Scientist: The target is carotenoid dehydrogenase, and the site spans helices, strands and nearby loops.

Its sequence is MLEWLDKYQGIIFDLDGTLIDSMPHHLDTWKTTADKFGFPYERVWLHSLGGMPGDKIVDLINERYQLALIPSVVSEFRMTVFNNLSSRGGLIECTNKVLEHFFGKKKLAVGTGSPRASAIQQLQIMGIYPKFDSIVTANDVDKHKPNPDTFLLAAKQINVEPTLCVVFEDTELGKLAAHNAQMDCIMLQGETLRFYPCN

The starting minibinder is MKKLEISAEELKKIMSMPDDERQETMEKLLKESKDKDELFEALMKALEEAKPDMSPLAYKNAFGQILAFGIYVENR

The two are predicted to dock like this:
């Protein structure tokens, strides 16, 4: 059945919540950060911002609650909390099976809103870092999800036309980024998968 | 056990369902089938029979929904 992906020449994976079950851990670190810097913790809203870099999330926190937090300070604190966690999640089985099936057969990439150091460390800890032909992180682009830049750069680096790529994602922002890049998207939603063709 | 058959009309009905209803229907069909290969053969046969009456986008969407369910089944 995985051979049905054969029409795609490139497969691009989001990291957090797609390859690695790290979203609960990230959200927990936002709780710690909210307590530290004194802003309301709205877990559902913060979850909806998945795929966005931490400093951009702080910009939205400032707008939502009429605050003047310094984005770099808050974001760096949160990443320090995250990087010091004893567990940051394990491999997500369904996407890892896709990765294992196509390794050595198709071009494979990561497209993440996470910082480079954190993204590479997570991929190394999980033993999947060598399987990717390209890893595009927050550090590599100026415009982040839902802008297409992350996924377009990933497609460019694996030398595959965007229309011949499929993106695996777990967030609405990630789906929008894939569609803005002219790529079909398969979204993980709990235990189910849903196909969203590019308009 | 009788062989699973899915008509082109049944396929189109399934693919027009809301996401949660479609998932439940596909799960039921999987439980009623001999194995996953029988289900996916029946679904793909029905899709190809329906293809002349579908827009290219509707066909791509139906194919992709079958693919997504196939990935899900591989991980159960």
């Amino acid at each position: 059945m995985l051979e049905w992906l054969d029409k795609y020449q490139g497969i691009i994976f989001d990291l957090d919540g797609t390859l690695i079950d790290s979203m609960p851990h990230h959200l927990d670190t936002w709780k710690t950060t909210a307590d530290k810097f004194g802003f309301p913790y709205e877990r559902v809203w913060l979850h909806s911002l998945g795929g966005m870099p931490g400093d951009k999330i702080v910009d939205l926190i400032n707008e939502r609650y009429q605050l003047a937090l310094i984005p770099s300070v808050v974001s760096e604190f949160r990443m320090t909390v995250f990087n010091n966690l004893s567990s940051r999640g394990g491999l997500i089985e369904c996407t890892n099976k896709v990765l294992e099936h196509f390794f050595g057969k198709k071009k494979l990439a990561v497209g993440t809103g996470s910082p480079r150091a954190s993204a590479i460390q997570q991929l190394q800890i999980m033993g999947i870092y060598p399987k990717f032909d390209s890893i595009v992180t927050a550090n590599d682009v100026d415009k982040h999800k839902p802008n297409p830049d992350t996924f377009l750069l990933a497609a460019k680096q694996i030398n595959v036309e965007p229309t011949l790529c499929v993106v695996f994602e777990d967030t609405e922002l990630g789906k929008l980024a894939a569609h803005n890049a002219q790529m079909d998207c398969i979204m993980l939603q709990g235990e189910t998968l849903r196909f969203y063709p590019c308009n | 056990m009788k062989k699973l058959e899915i008509s082109a009309e049944e396929l189109k009905k399934i693919m027009s369902m809301p996401d949660d209803e479609r998932q439940e229907t596909m799960e039921k069909l999987l439980k009623e089938s001999k194995d996953k290969d029988e289900l996916f053969e029946a679904l793909m046969k029905a899709l190809e029979e329906a293809k002349p009456d579908m827009s290219p986008l509707a066909y791509k969407n139906a194919f992709g929904q079958i693919l997504a369910f196939g990935i899900y089944v591989e991980n159960r």

Colleague: Every structure and binding outcome here is predicted from modelled complexes, not measured.

Scientist: In the binder's second helix, Asp19 forms a salt bridge with target Arg194. What does D19F do?

Colleague: The modelled interface improves, making this the parent sequence, the one later mutations build on. Phe19 lies against target Thr192 and Arg194. That packing may outweigh the salt bridges lost from both this position and binder Asp20.

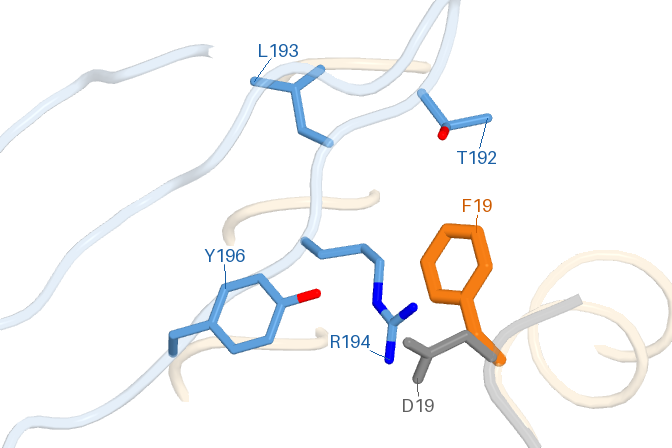
D19F, with the old side chain gray, the new one orange, and target Thr192, Leu193, Arg194 and Tyr196 blue. The close-ups each come from a single predicted structure, whose polar contacts are dashed; a bond that most other predictions lack is treated as absent in the text.

Scientist: Binder Arg22 sits near target Arg194. What about R22Y?

Colleague: It is predicted to bind far better and is kept. Tyr22 has no consistent target partner, so the benefit probably comes from removing repulsion between positive charges.

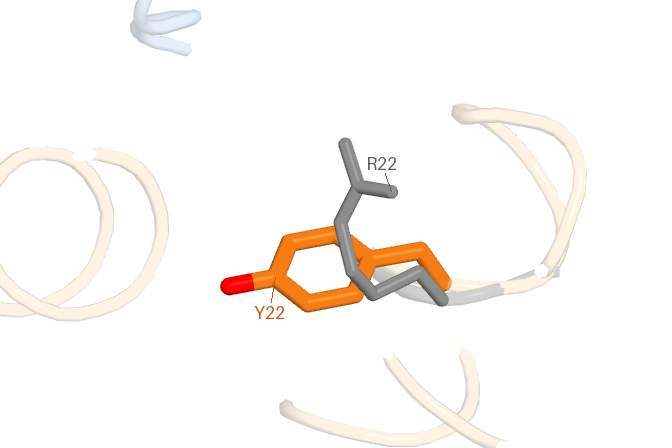
R22Y, with no target residue near enough to draw.

Scientist: In the fourth helix, Tyr72 touches target Glu191 and Thr192, while Asn75 touches Glu93 and hydrogen-bonds to Cys94's backbone. How do Y72I and N75S fare together?

Colleague: The modelled interaction gets stronger, and both carry forward. Ile72 meets target Cys94, Thr192 and Leu193, Ser75 stays against Glu93 and Cys94 without the hydrogen bond, and binder Ile71 gains Leu2 and Cys94. Closer nonpolar packing may be responsible, though neither mutation can be credited alone.

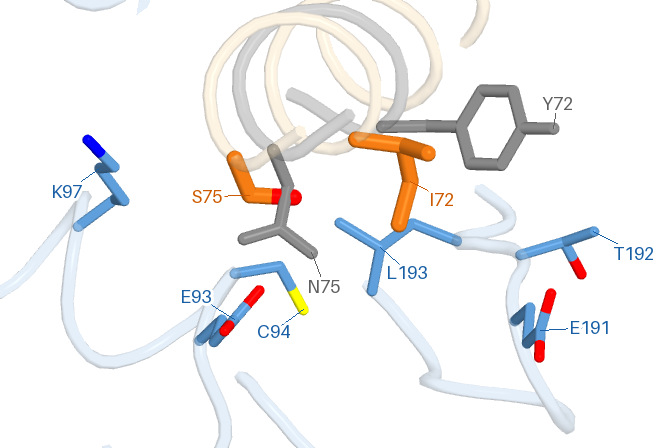
Y72I and N75S beside target Glu93, Cys94, Lys97, Glu191, Thr192 and Leu193.

Scientist: Phe40, in the third helix, rests on target Met1 and Trp4. What happens with F40V?

Colleague: The modelled interface deteriorates sharply, so Phe40 stays. Valine reaches only Met1, and binder Ile66 also loses Trp4, suggesting that the large ring supports the surrounding packing.

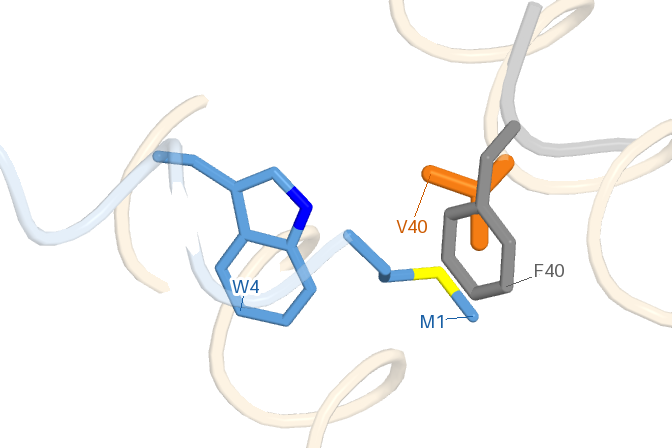
F40V with target Met1 and Trp4.

Scientist: Binder Phe19 touches target Thr192 and Arg194. What if F19D restores aspartate?

Colleague: Predicted binding is about the same, and the parent sequence stands. The Arg194 salt bridge returns, and binder Tyr22 and Gln65 also engage that arginine. With Arg22 gone, either residue seems to serve.

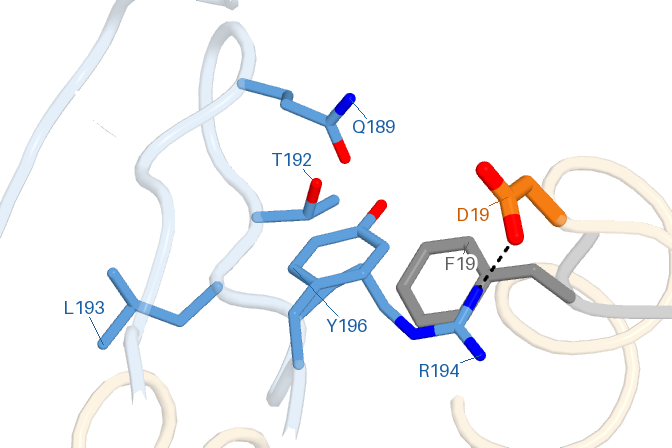
F19D near target Gln189, Thr192, Leu193, Arg194 and Tyr196.

Scientist: Lys60, in the fourth helix, forms a salt bridge with target Asp184 and lies along Phe195 and Pro197. How does K60M do?

Colleague: It is predicted to bind much more weakly and is dropped. Methionine retains only Phe195. It resembles lysine's greasy stem but lacks the charged tip, which probably anchors this position.

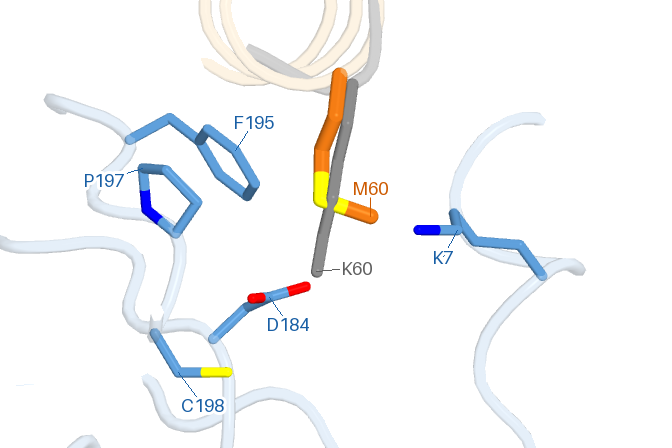
K60M among target Lys7, Asp184, Phe195, Pro197 and Cys198.

Scientist: A turn along that helix, Phe63 contacts target Trp4 and Lys7. And F63W?

Colleague: This design is predicted to bind more tightly and becomes the parent sequence. Trp63 keeps those partners and adds target Tyr8 and Phe195. Its larger ring appears to bridge the target's first helix and its strand, although binder Lys60 now sits near positive Lys7.

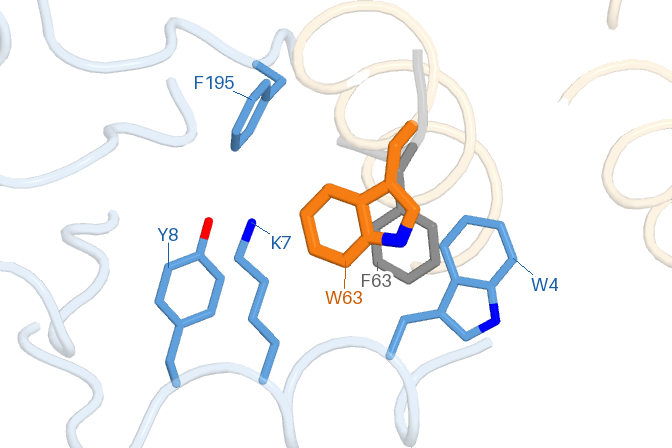
F63W with target Trp4, Lys7, Tyr8 and Phe195.

Scientist: Binder Phe40 now touches only target Met1, and Ala68, in the fourth helix, touches Leu193 and Arg194. What of F40I with A68V?

Colleague: The pair is computed to be strongly unfavorable and is set aside. Ile40 meets target Met1 and Trp4, and Val68 meets Ile186, Leu193 and Phe195, but binder Phe19 and Gln23 lose Thr192. The missing ring, crowding by valine, or both could be responsible.

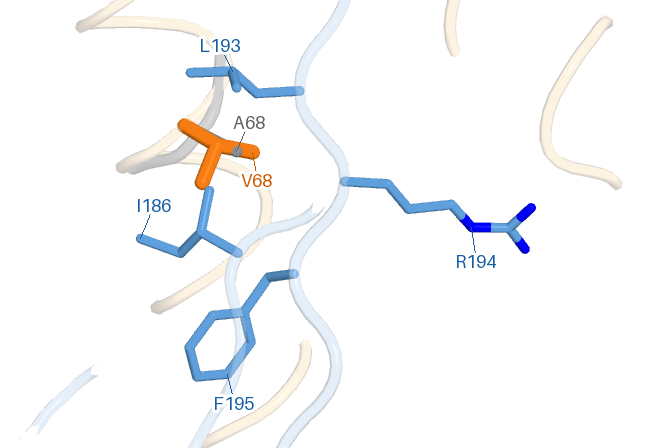
A68V beside target Ile186, Leu193, Arg194 and Phe195.

Scientist: Taking Ala68 alone, against target Leu193 and Arg194, what does A68R give?

Colleague: It is predicted to bind far worse, so alanine remains. The model finds no reliable arrangement for the complex, leaving the new contacts unknown. A long, charged side chain plausibly cannot fit against this largely nonpolar patch.

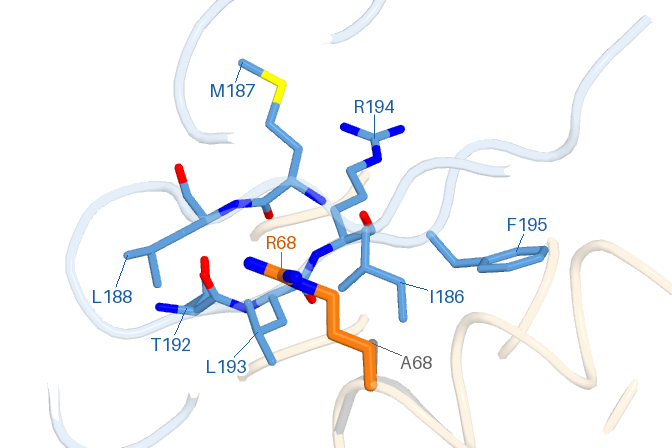
A68R laid onto the parent sequence's pose, with target Ile186, Met187, Leu188, Thr192, Leu193, Arg194 and Phe195.

Scientist: Binder Phe19 rests on target Thr192 and Arg194, and Ser75 on Cys94. How about F19Y with S75Q?

Colleague: The modelled interaction gets weaker, and neither is kept. Tyr19 hydrogen-bonds to target Thr192 and Leu193's backbone, and Gln75 to Cys94's backbone. However, binder Gln65 loses packing against Phe195, and Ile71 against Val98. The new bonds may not repay that loss and the cost of shedding water.

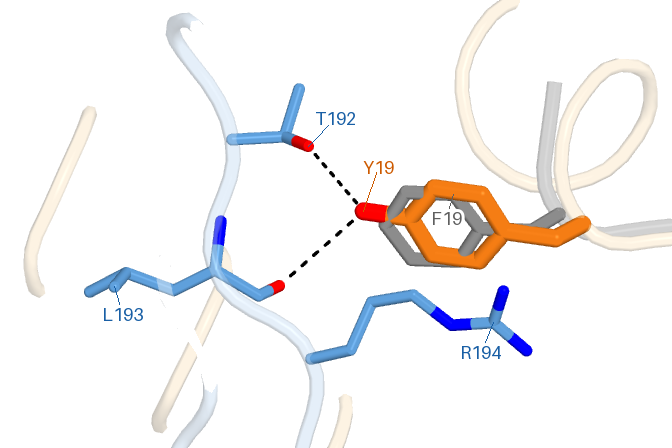
F19Y with target Thr192, Leu193 and Arg194.

Scientist: Binder Lys60 pairs with target Asp184, touches Phe195 and Pro197, and lies near Lys7. What does K60I do?

Colleague: The modelled interface deteriorates, so lysine stays. Isoleucine keeps Phe195 and Pro197 and removes the repulsion with Lys7, but forfeits the salt bridge. Methionine loses it too, which suggests that the charge pair matters.

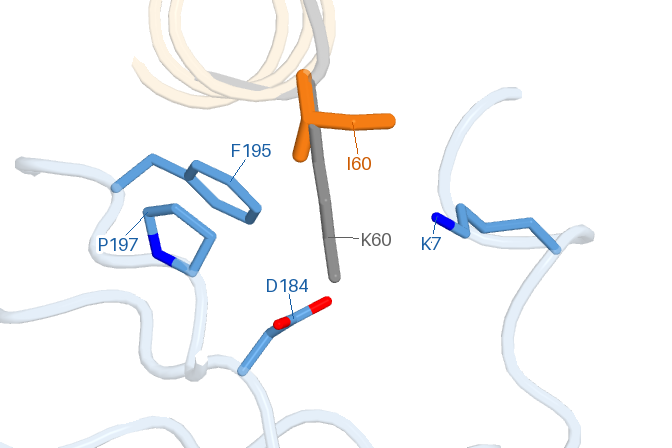
K60I among target Lys7, Asp184, Phe195 and Pro197.

Scientist: Its neighbor Asn61 only grazes target Phe195 and Pro197. What about N61L?

Colleague: The modelled interaction is essentially unchanged, and the mutation is not adopted. Leu61 settles against Pro197, perhaps offset by binder Gln65 and Ala68 losing packing with Phe195 and Arg194, respectively.

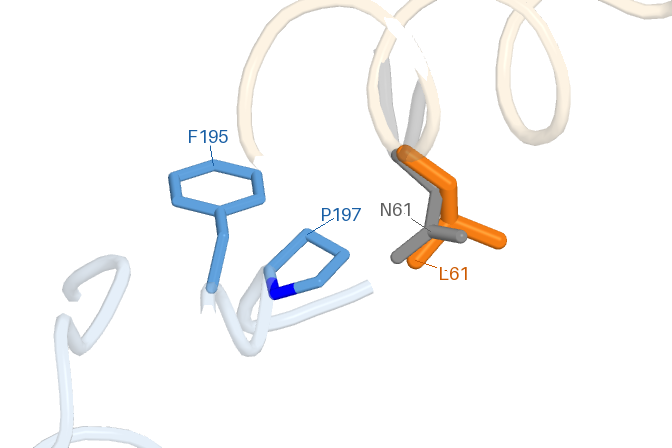
N61L beside target Phe195 and Pro197.

Scientist: And A68S, where the binder's alanine meets target Leu193 and Arg194?

Colleague: It is computed to be roughly neutral, so the parent sequence holds. Serine keeps Leu193 and is presumably small enough for the space.

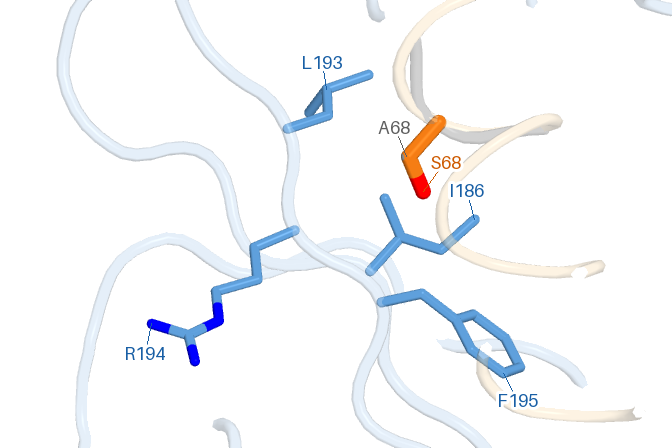
A68S with target Ile186, Leu193, Arg194 and Phe195.

Scientist: What comes of N61M, given binder Asn61's faint contact with target Phe195 and Pro197?

Colleague: Predicted binding hardly moves, and Asn61 stays. Methionine reaches Pro197 as leucine does, so extra packing here seems to add little.

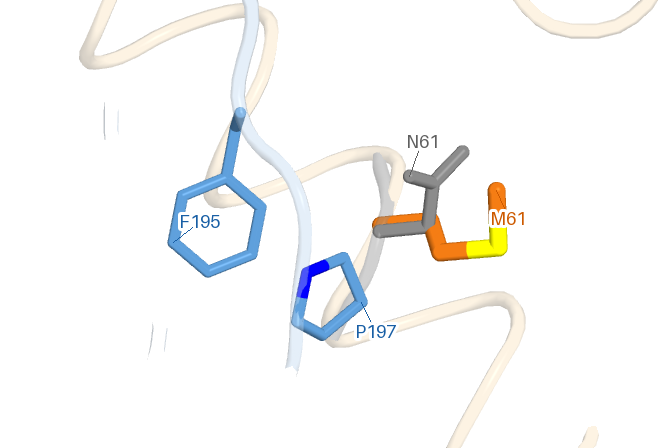
N61M near target Phe195 and Pro197.

Scientist: In the fourth helix, Gln65 lies against target Phe195 and hydrogen-bonds to its backbone, while Ser75 touches Cys94. How do Q65R and S75I fare?

Colleague: The design is predicted to bind far more weakly and is discarded. Arg65 loses that bond and brings positive charge near target Arg194, while Ile75 touches Lys97 instead of Cys94. Repulsion would fit the R22Y result, but the two mutations cannot be separated here.

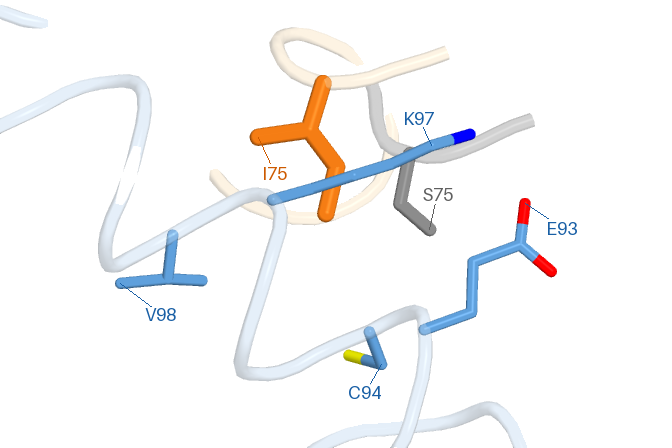
S75I with target Glu93, Cys94, Lys97 and Val98.

Scientist: With Trp63 in place, binder Phe19 still contacts target Thr192 and Arg194. What does F19D do now?

Colleague: The modelled interface is again comparable, and Phe19 is retained. Asp19 pairs with Arg194, which also touches binder Tyr22 and hydrogen-bonds to Gln65, apparently compensating for the ring.

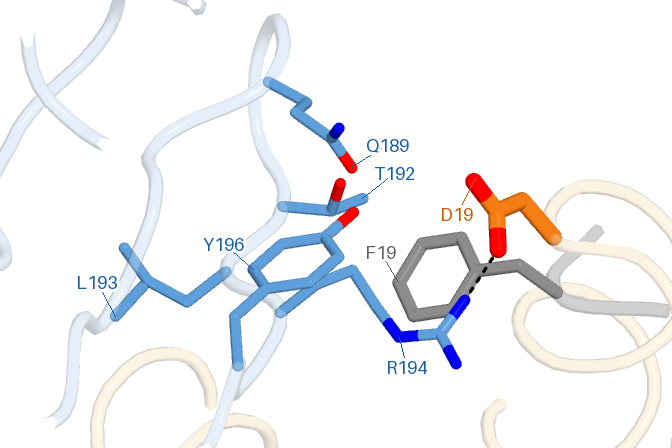
F19D beside target Gln189, Thr192, Leu193, Arg194 and Tyr196.

Scientist: Binder Trp63 sits among target Trp4, Lys7, Tyr8 and Phe195. What about W63R?

Colleague: That is computed to be highly unfavorable, so tryptophan stays. Arginine hydrogen-bonds to Trp4's backbone, but probably pays more for abandoning the aromatic packing and approaching positive Lys7.

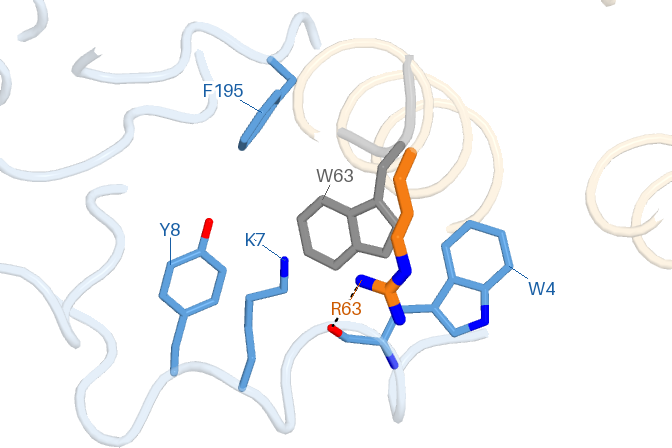
W63R among target Trp4, Lys7, Tyr8 and Phe195.

Scientist: And F40V in this parent sequence, where Phe40 contacts just target Met1?

Colleague: The modelled interaction gets much weaker, and the mutation is dropped. Valine still touches Met1, so its own contacts do not explain this. Binder Trp63 loses Trp4 and Leu57 loses Pro197, suggesting that Phe40 helps position the fourth helix.

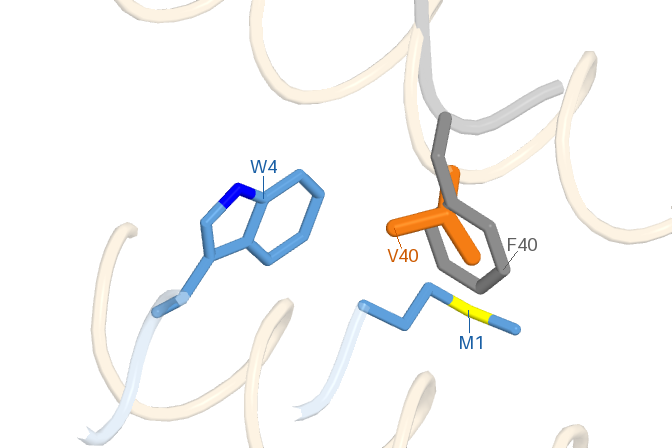
F40V beside target Met1 and Trp4.

Scientist: Which design comes out best?

Colleague: The one carrying D19F, R22Y, F63W, Y72I and N75S. It is predicted to bind far better than the start, with a confidently modelled interface.

Its sequence is MKKLEISAEELKKIMSMPFDEYQETMEKLLKESKDKDELFEALMKALEEAKPDMSPLAYKNAWGQILAFGIIVESR

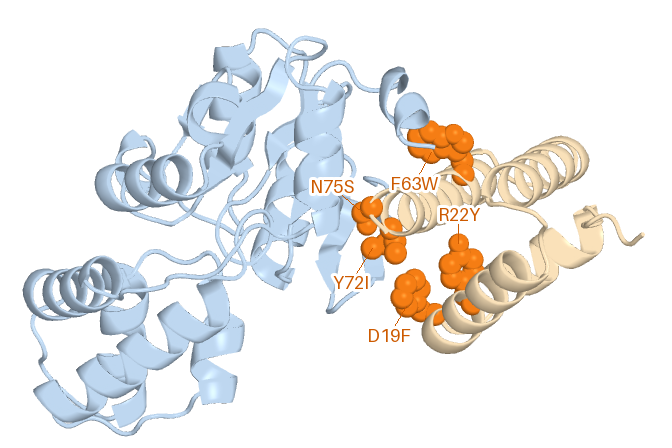
The final complex, with the target pale blue, the binder pale orange and side chains differing from the start as orange spheres.

Scientist: So what does this target want from a binder?

Colleague: The predictions favor a largely nonpolar face on the fourth helix: Trp63 among the target's aromatics, Ile66 and Leu67 on Trp4, and Ile71 and Ile72 around Leu193. They also favor Lys60 paired with target Asp184 and a supporting Phe40. The best design keeps Gln65's backbone hydrogen bond and a small Ser75, though neither position is varied alone. Position 68 accepts alanine or serine, 19 takes phenylalanine or aspartate once Tyr22 is present, and 61 is tolerant. Avoid shrinking Phe40, removing Lys60's charge, or placing arginine at 22, 63 or 68, near target Arg194 or Lys7.